# Designing a minibinder for a Haloarchaeobius NUDIX hydrolase

Target sequence: MSDAPQPPTDPTVPTAEQDRLVQSPTPSQLRQASSRRLRFGTKALVQSRDRVLLVRERRADGTTFWTLPGGGIDPGETPRESLARELREEISCECSLGAIVARCQYDHTTRSNTTSLYSVFETTLDGEPVPNVDEGIVECGWIDPAEVPADTLDPIASLLEP

Starting binder: MIDIDELKAKIKAGEIEIPDDPIKLRRDPETKELIAEPGKISPDAEYELLDAFQMPDGSIVLLLRSKDDDGELRAAPYPPA

This is the structural model for those sequences.
Amino acid sequence: MSDAPQPPTDPTVPTAEQDRLVQSPTPSQLRQASSRRLRFGTKALVQSRDRVLLVRERRADGTTFWTLPGGGIDPGETPRESLARELREEISCECSLGAIVARCQYDHTTRSNTTSLYSVFETTLDGEPVPNVDEGIVECGWIDPAEVPADTLDPIASLLEP
Amino acid sequence: MIDIDELKAKIKAGEIEIPDDPIKLRRDPETKELIAEPGKISPDAEYELLDAFQMPDGSIVLLLRSKDDDGELRAAPYPPA
């Protein structure tokens, strides 16, 4: 079970509140049972000399995985503002953002029934990335897309296939 | 099957209309991330398409920005429910 870093510990969304929607749900929504939650975020595709920047992120259980830098959108932010903030936080860089060039998604399957949807922006950094351990980023790497590390999240590995 | 980039291009060209009443994204109080849940859609501002995503069941979710209320983000199903 390989989710992105999670806030600790308070498992408090009561099931009864999901059963009591403010408006009448459609039959299709009721049949989906799980009240699938969608979270929106951004990821950066930073390329240099035919390599792609990945970060190694630590999960709450101490295991690590490789992914693109980025994360969820905070309230009051546009997607571009969100990605700029994430890059400052995770890898200590300012950036210039281009177009959305790809998309990926992660299912947080048995926990909260949440799918995260990421827009992937073509991105240029103002300097060398420096991982921020306090944000859970333990390593940055310039990865050859033909030799992606085995512990790269599957949606990211698929995105990078030629 | 929908080509997401083609859909986005058609919406931006005005060949396909954006739904009138997208869902306002709700802030999760614990994670502080923006979350959309399926359900009733409410405000009637003009929207800019930011991205679109095809879900595993084949349905599509649009991510929109309101042009009229300081760029608030919205989500909507495609096609409209």
């Amino acid at each position: 079970m390989s989710d992105a870093p999670q806030p600790p510990t308070d498992p408090t969304v009561p099931t009864a509140e999901q059963d009591r929607l403010v408006q009448s749900p459609t039959p299709s929504q009721l049949r989906q049972a799980s009240s699938r939650r969608l979270r929106f975020g951004t990821k950066a595709l930073v390329q240099s000399r035919d390599r792609v920047l990945l970060v190694r992120e630590r999960r709450a259980d101490g295991t690590t995985f490789w992914t693109l830098p980025g994360g969820g959108i905070d309230p009051g932010e546009t997607p571009r503002e969100s990605l700029a903030r994430e890059l400052r936080e995770e890898i200590s860089c300012e950036c210039s953002l281009g177009a959305i060039v790809a998309r990926c998604q992660y299912d947080h399957t048995t926990r909260s029934n949440t799918t995260s949807l990421y827009s992937v922006f073509e991105t240029t950094l103002d300097g060398e990335p420096v991982p921020n351990v306090d944000e859970g980023i333990v390593e940055c790497g310039w990865i050859d897309p033909a030799e992606v590390p085995a512990d790269t999240l599957d949606p990211i590995a698929s995105l990078l296939e030629p | 099957m929908i080509d997401i980039d083609e859909l986005k291009a058609k919406i931006k060209a005005g060949e396909i209309e954006i739904p009138d009443d997208p869902i306002k994204l709700r802030r999760d109080p614990e994670t502080k991330e923006l979350i959309a849940e399926p359900g009733k859609i409410s405000p009637d501002a003009e929207y800019e398409l930011l991205d679109a995503f095809q879900m595993p069941d084949g349905s599509i979710v649009l991510l929109l920005r309101s042009k009229d209320d300081d760029g608030e983000l919205r989500a909507a199903p495609y096609p409209p429910a």

All structures and binding effects described here are computed predictions, and none has been measured.

## Near target Pro75 and Arg103

Binder Lys32, on strand 2, grazes target Asp74 and Pro75. Is Lys32 to Glu predicted to improve on the starting binder?

Prediction: No, roughly equal. Glu32 has no lasting contact, and the binder moves, losing salt bridges to target Arg37 and Arg103. The contacts leave the tie unexplained. The starting binder remains the working design.

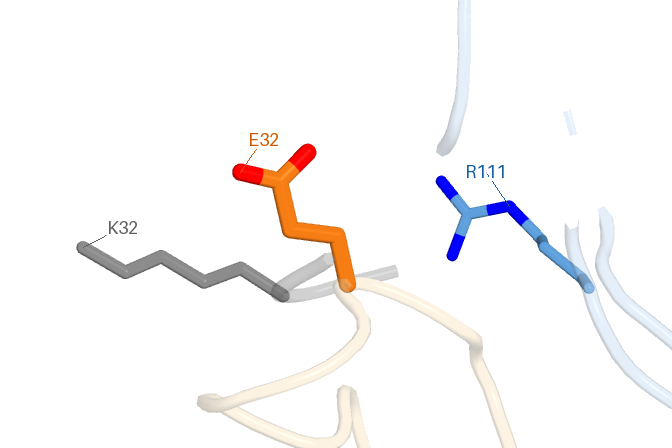
Lys32 to Glu near target Arg111, with the old side chain gray, the new one orange and target residues blue. Each close-up shows one of several predicted models, with close polar atoms joined by dashes; the text goes by what most predictions agree on, which may be fewer bonds.

Binder Asp51, on strand 3, touches target Ile100, forms a salt bridge with Arg103 and hydrogen-bonds to Ser119. Following Asp51 to Gly, how does binding compare with the working design?

Prediction: It binds far worse. No reliable pose emerges, probably because glycine offers none of these side-chain interactions and also loosens strands. Asp51 stays.

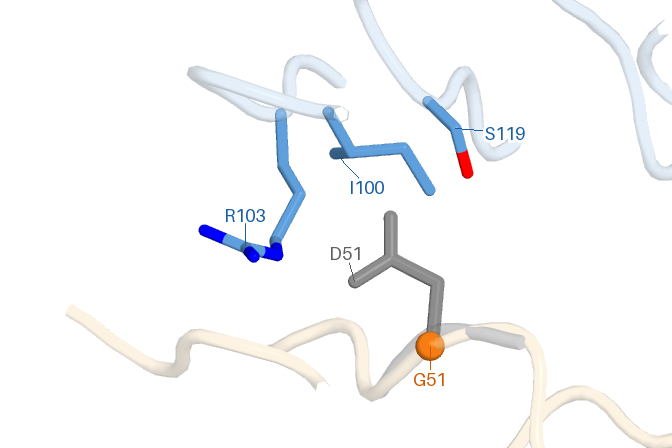
Asp51 to Gly, overlaid on the earlier pose, with target Ile100, Arg103 and Ser119.

Binder loop residues Glu30 and Asp57 have no lasting target contact, while Leu63, on strand 4, rests on target Phe40. After Glu30 to Asp, Asp57 to Lys and Leu63 to Ile, how well does this design bind?

Prediction: Probably far less well than before. Its placement is uncertain. The charge reversal or the altered shape against Phe40 could be responsible, but the effects cannot be separated. All three are discarded.

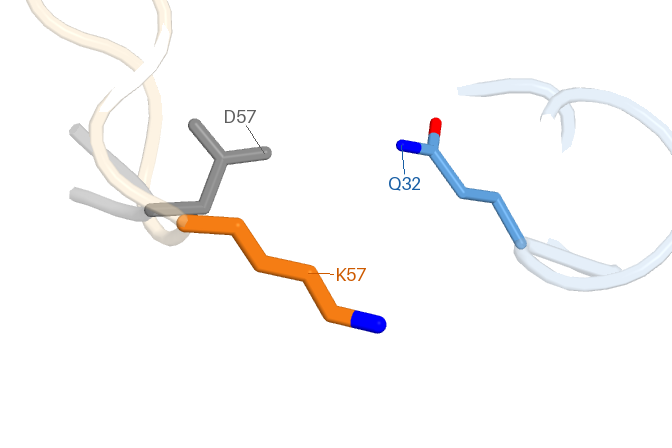
Asp57 to Lys, overlaid on the earlier pose, with target Gln32.

Binder Asp51 lies against target Ile100, Arg103 and Ser119. Does Asp51 to His bind less or more avidly than the working design?

Prediction: Far less avidly, with no dependable pose. Histidine can hydrogen-bond but, like glycine, lacks a negative charge, suggesting that Arg103 needs a carboxylate partner. Asp51 is retained.

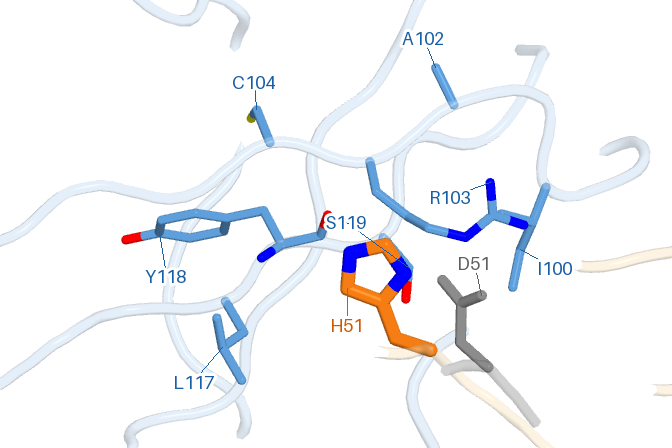
Asp51 to His, overlaid on the earlier pose, among target residues including Ile100, Arg103 and Ser119.

Binder Phe53, on strand 3, nestles among target Phe40, Arg103, Leu117 and Tyr118. Would you expect Phe53 to Tyr to be an improvement?

Prediction: No, a step backward. The binder has no clear placement. The added hydroxyl may crowd this largely nonpolar site or be buried without a partner. Phe53 stays.

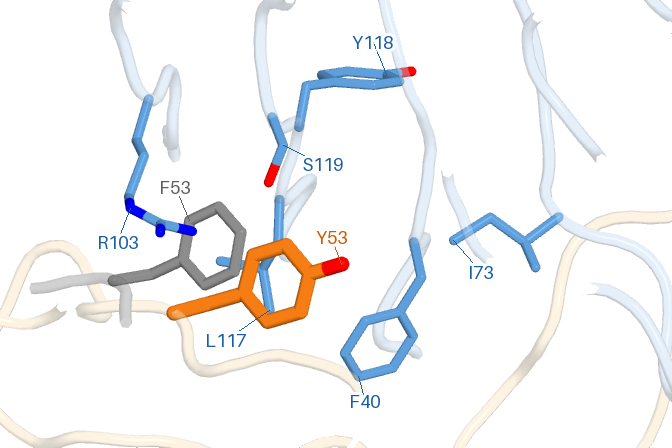
Phe53 to Tyr, with target residues including Phe40, Arg103, Leu117 and Tyr118.

## Around target Leu38, Phe40 and Thr78

Binder Val61, on strand 4, meets target Leu38 and Phe40. Following Val61 to Ile, how does binding compare?

Prediction: It binds far worse than the working design, and no trustworthy pose appears. Both residues are hydrophobic and branched, so the likely problem is lack of room for an extra methylene. Val61 is kept.

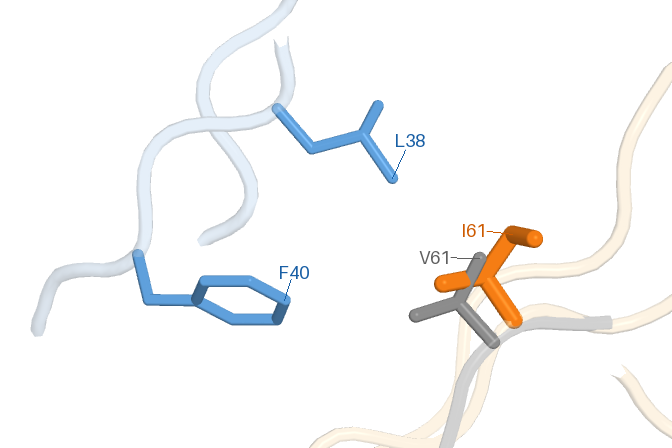
Val61 to Ile, overlaid on the earlier pose, with target Leu38 and Phe40.

Binder Arg65, also on strand 4, leans on target Thr78. After Arg65 to Thr, how well does the design bind?

Prediction: Probably less well than before. Thr65 seems too short to reach the target. The binder repositions, bringing its Met1 against target residues 100 to 102 but losing the salt bridge from its Asp5 to target Arg103. Arg65 stays.

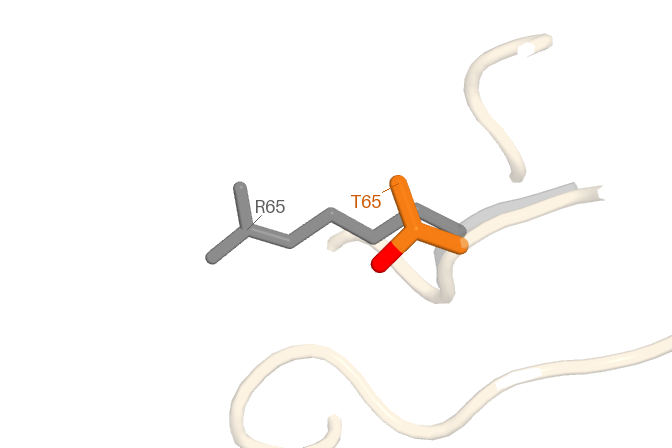
Arg65 to Thr, with no target residue close enough to be drawn.

Binder Ala36, on strand 2, shares a backbone hydrogen bond with target Leu38. Does Ala36 to Pro bind less or more avidly?

Prediction: Far less avidly, with no convincing pose. Proline has no amide hydrogen and restricts the backbone, which probably disrupts this pairing. The replacement is dropped.

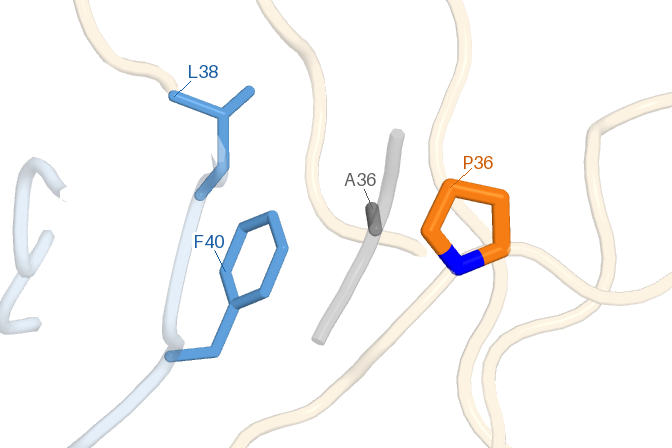
Ala36 to Pro, overlaid on the earlier pose, with target Leu38 and Phe40.

## Binder strands 2 and 5 and nearby loops

Binder Pro77, on strand 5, makes no lasting target contact. Is Pro77 to Gln predicted to improve on the working design?

Prediction: Yes, an improvement. The binder settles differently, yet Gln77 gains no consistent contact, so the benefit looks indirect. Removing proline may relax the strand. This becomes the working design.

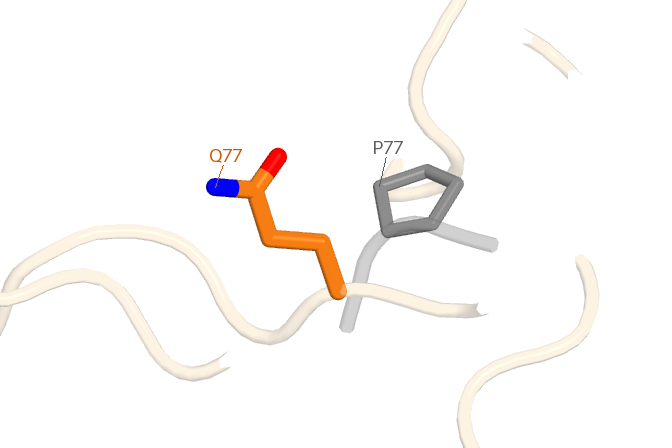
Pro77 to Gln, with no target residue close enough to be drawn.

In this working design, binder Glu33, on strand 2, has no consistent target partner. Following Glu33 to Thr, how does binding compare?

Prediction: It binds worse. Thr33 touches target Arg39 but offers it no opposite charge, which may matter. As the binder moves, its Ile4 leaves target Arg103 and its Asp51 leaves target Ile100. Threonine is not adopted.

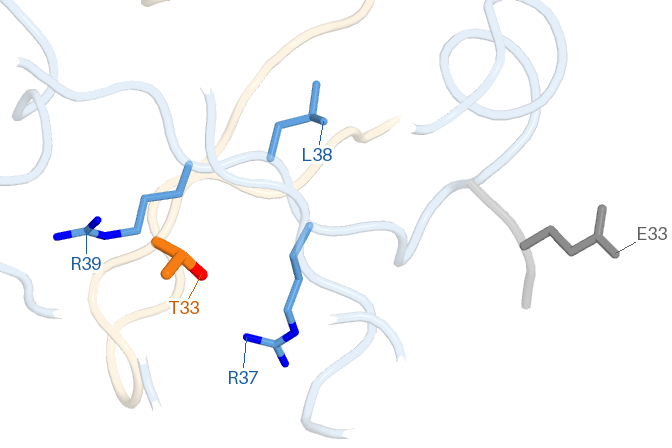
Glu33 to Thr, with target Arg37, Leu38 and Arg39.

Binder Leu34, on strand 2, and loop residue Asp57 currently lack lasting contacts, while the backbone of Ala52, on strand 3, hydrogen-bonds to target Arg103. After Leu34 to Gln, Ala52 to Asn and Asp57 to Asn, how well does the design bind?

Prediction: Probably far less well than before. No reliable pose is found. Asn52 might disturb the strand beside Arg103, but no single replacement can be blamed. None is kept.

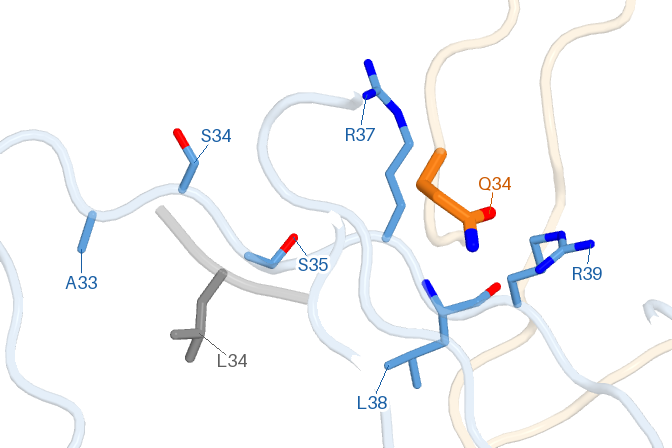
Leu34 to Gln, overlaid on the earlier pose, with target residues including Arg37, Leu38 and Arg39.

Binder Glu33 and loop residues Ile2 and Gly71 have no persistent target contacts. With Ile2 to Val, Glu33 to Asp and Gly71 to Asp, does the design bind less or more avidly?

Prediction: More avidly. In an adjusted pose, Asp33 forms a salt bridge with target Arg39, Val2 touches target Leu21, and binder Ile23 reaches target Leu30. Asp71 finds no partner. The salt bridge is a plausible contributor, though it is not tested alone. All three enter the working design.

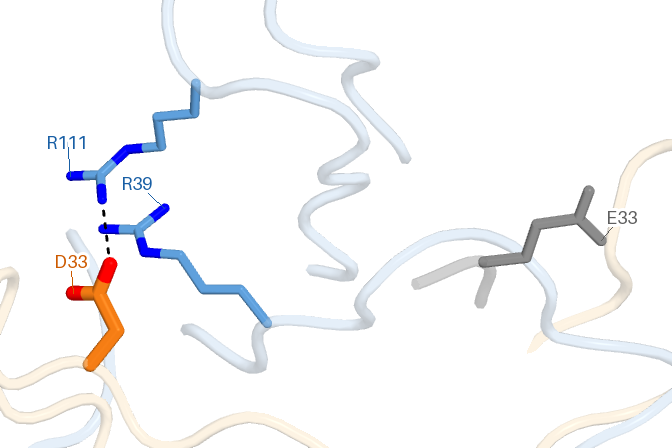
Glu33 to Asp, with target Arg39 and Arg111.

Binder Ala36 still makes its backbone hydrogen bond with target Leu38. On this background, would you expect Ala36 to Pro to be an improvement?

Prediction: No, a step backward. Pro36 touches Leu38, but the hydrogen bond disappears, as does the salt bridge from binder Asp5 to target Arg103. Again, proline seems unsuited to backbone pairing. Ala36 stays.

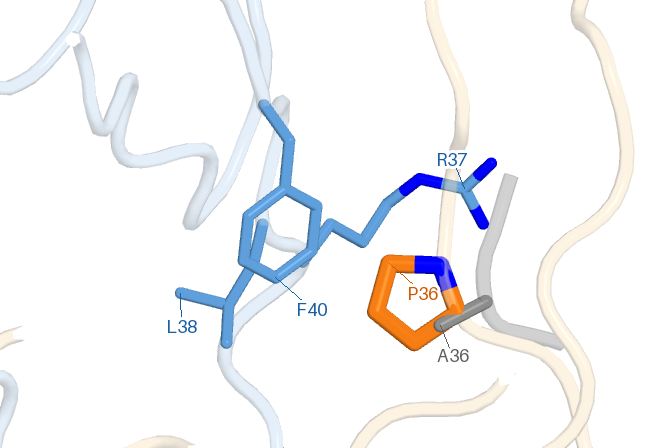
Ala36 to Pro, with target Arg37, Leu38 and Phe40.

Binder Leu73, on strand 5, sits against target Ile73. Following Leu73 to Ile, how does binding compare with the working design?

Prediction: It binds worse. The new side chain only brushes target Glu77, and binder Ile35 loses touch with target Leu38. Branching nearer the backbone probably costs the reach needed for the hydrophobic contact. Leucine stays.

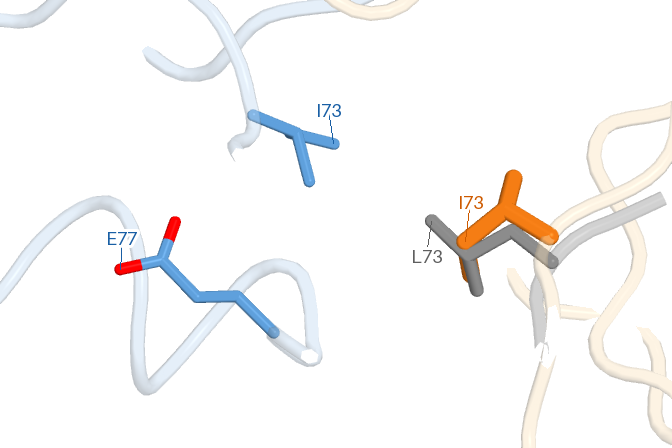
Binder Leu73 to Ile, with target Ile73 and Glu77.

## Near target Pro27, Gln32 and Leu117

Binder Ile41, in a loop, has no lasting target contact. After Ile41 to Pro, how well does the design bind?

Prediction: Probably far better than before. The binder resettles, with Pro41 just grazing target Pro27. So light a contact hardly explains the gain; proline may instead stiffen the loop in a favorable shape. This becomes the working design.

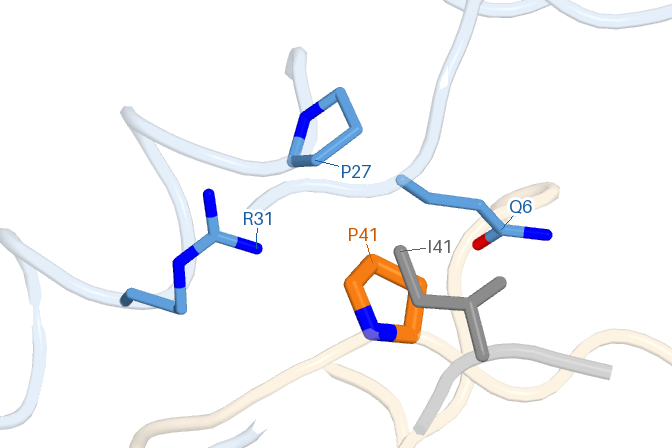
Ile41 to Pro, with target Gln6, Pro27 and Arg31.

Binder loop residue Asp21 touches target Pro27, Met55 on strand 3 rests on target Leu117, and Pro79, in a loop, has no regular partner. With Asp21 to Glu, Met55 to Ala and Pro79 to Gly, does the design bind less or more avidly?

Prediction: Far less avidly. Glu21 and Gly79 make no lasting contacts, Ala55 only skims target residues 23 to 26, and the binder's first helix leaves target Arg103. Losing the Leu117 contact may contribute, but the effects are entangled. All three are discarded.

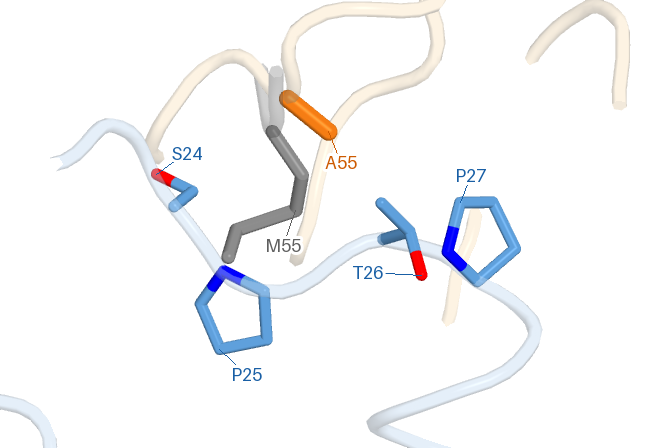
Met55 to Ala, with target Ser24, Pro25, Thr26 and Pro27.

Binder Met55 lies against target Leu117. Is Met55 to Ile, alone, predicted to improve on the working design?

Prediction: No, a step backward. The binder moves, but Ile55 still touches Leu117, so the contacts give no clear reason. Methionine's length and flexibility may fit better than a shorter side chain. Met55 stays.

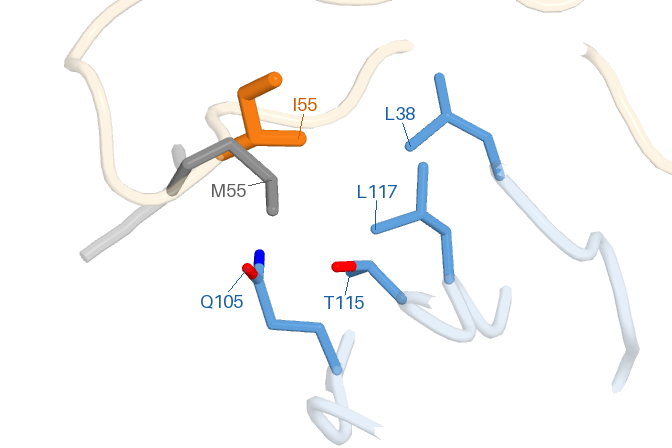
Met55 to Ile, with target Leu38, Gln105, Thr115 and Leu117.

Binder Asp57, in a loop, has no persistent target contact. Following Asp57 to Asn, how does binding compare?

Prediction: It binds far worse than the working design. In a changed pose, Asn57 hydrogen-bonds to the backbone of target Gln32, and the binder gains contacts with target Gln29 and Leu30. These gains do not explain the decline. Every design that removes this negative charge fares poorly, so it may support the loop or attract the target's nearby arginines. Asp57 stays.

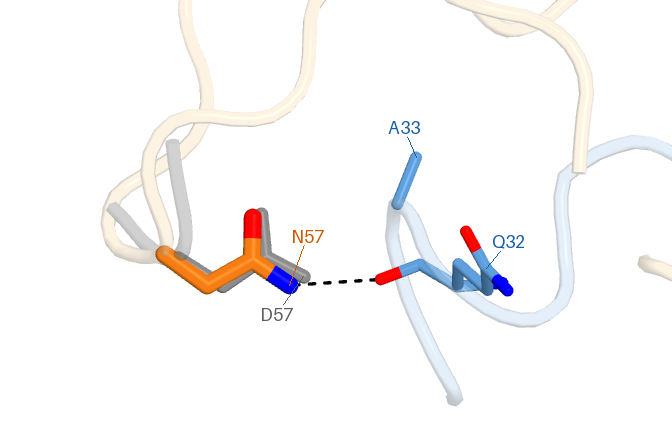
Asp57 to Asn, with target Gln32 and Ala33.

## What this target wants

The best design carries Ile2 to Val, Glu33 to Asp, Ile41 to Pro, Gly71 to Asp and Pro77 to Gln, and is predicted to bind far better than the starting binder.

Final sequence: MVDIDELKAKIKAGEIEIPDDPIKLRRDPETKDLIAEPGKPSPDAEYELLDAFQMPDGSIVLLLRSKDDDDELRAAQYPPA

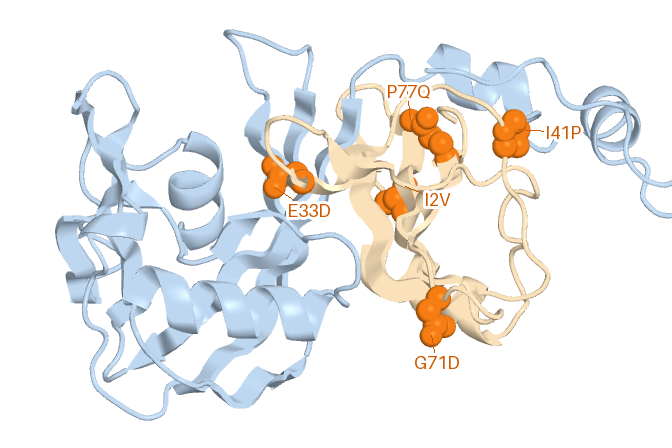
The final complex, with the target pale blue, the binder pale orange and the replaced side chains as orange spheres.

The predictions favor a closely fitted hydrophobic center. Binder Phe53, Val61 and Met55 cover target Leu38, Phe40 and Leu117, with binder Leu25, Leu63 and Ala75 also meeting Phe40. Even a hydroxyl added at 53, enlargement at 61 or branching at 55 is disfavored.

Around that center, they favor acidic side chains facing the target's arginines. Binder Asp51 has the strongest support, pairing with Arg103 and Ser119. In the final model, binder Asp5 also pairs with Arg103, Asp33 with Arg39, and Asp28 and Glu37 with Arg37.

They also favor keeping binder position 36 free of proline, so that its backbone can bond to target Leu38, and retaining binder Asp57, Arg65 and Leu73 despite their lack of lasting contacts in the final model. Proline is favored in the binder's loop at 41, and glutamine over proline in its strand at 77, where it ultimately touches target Leu30.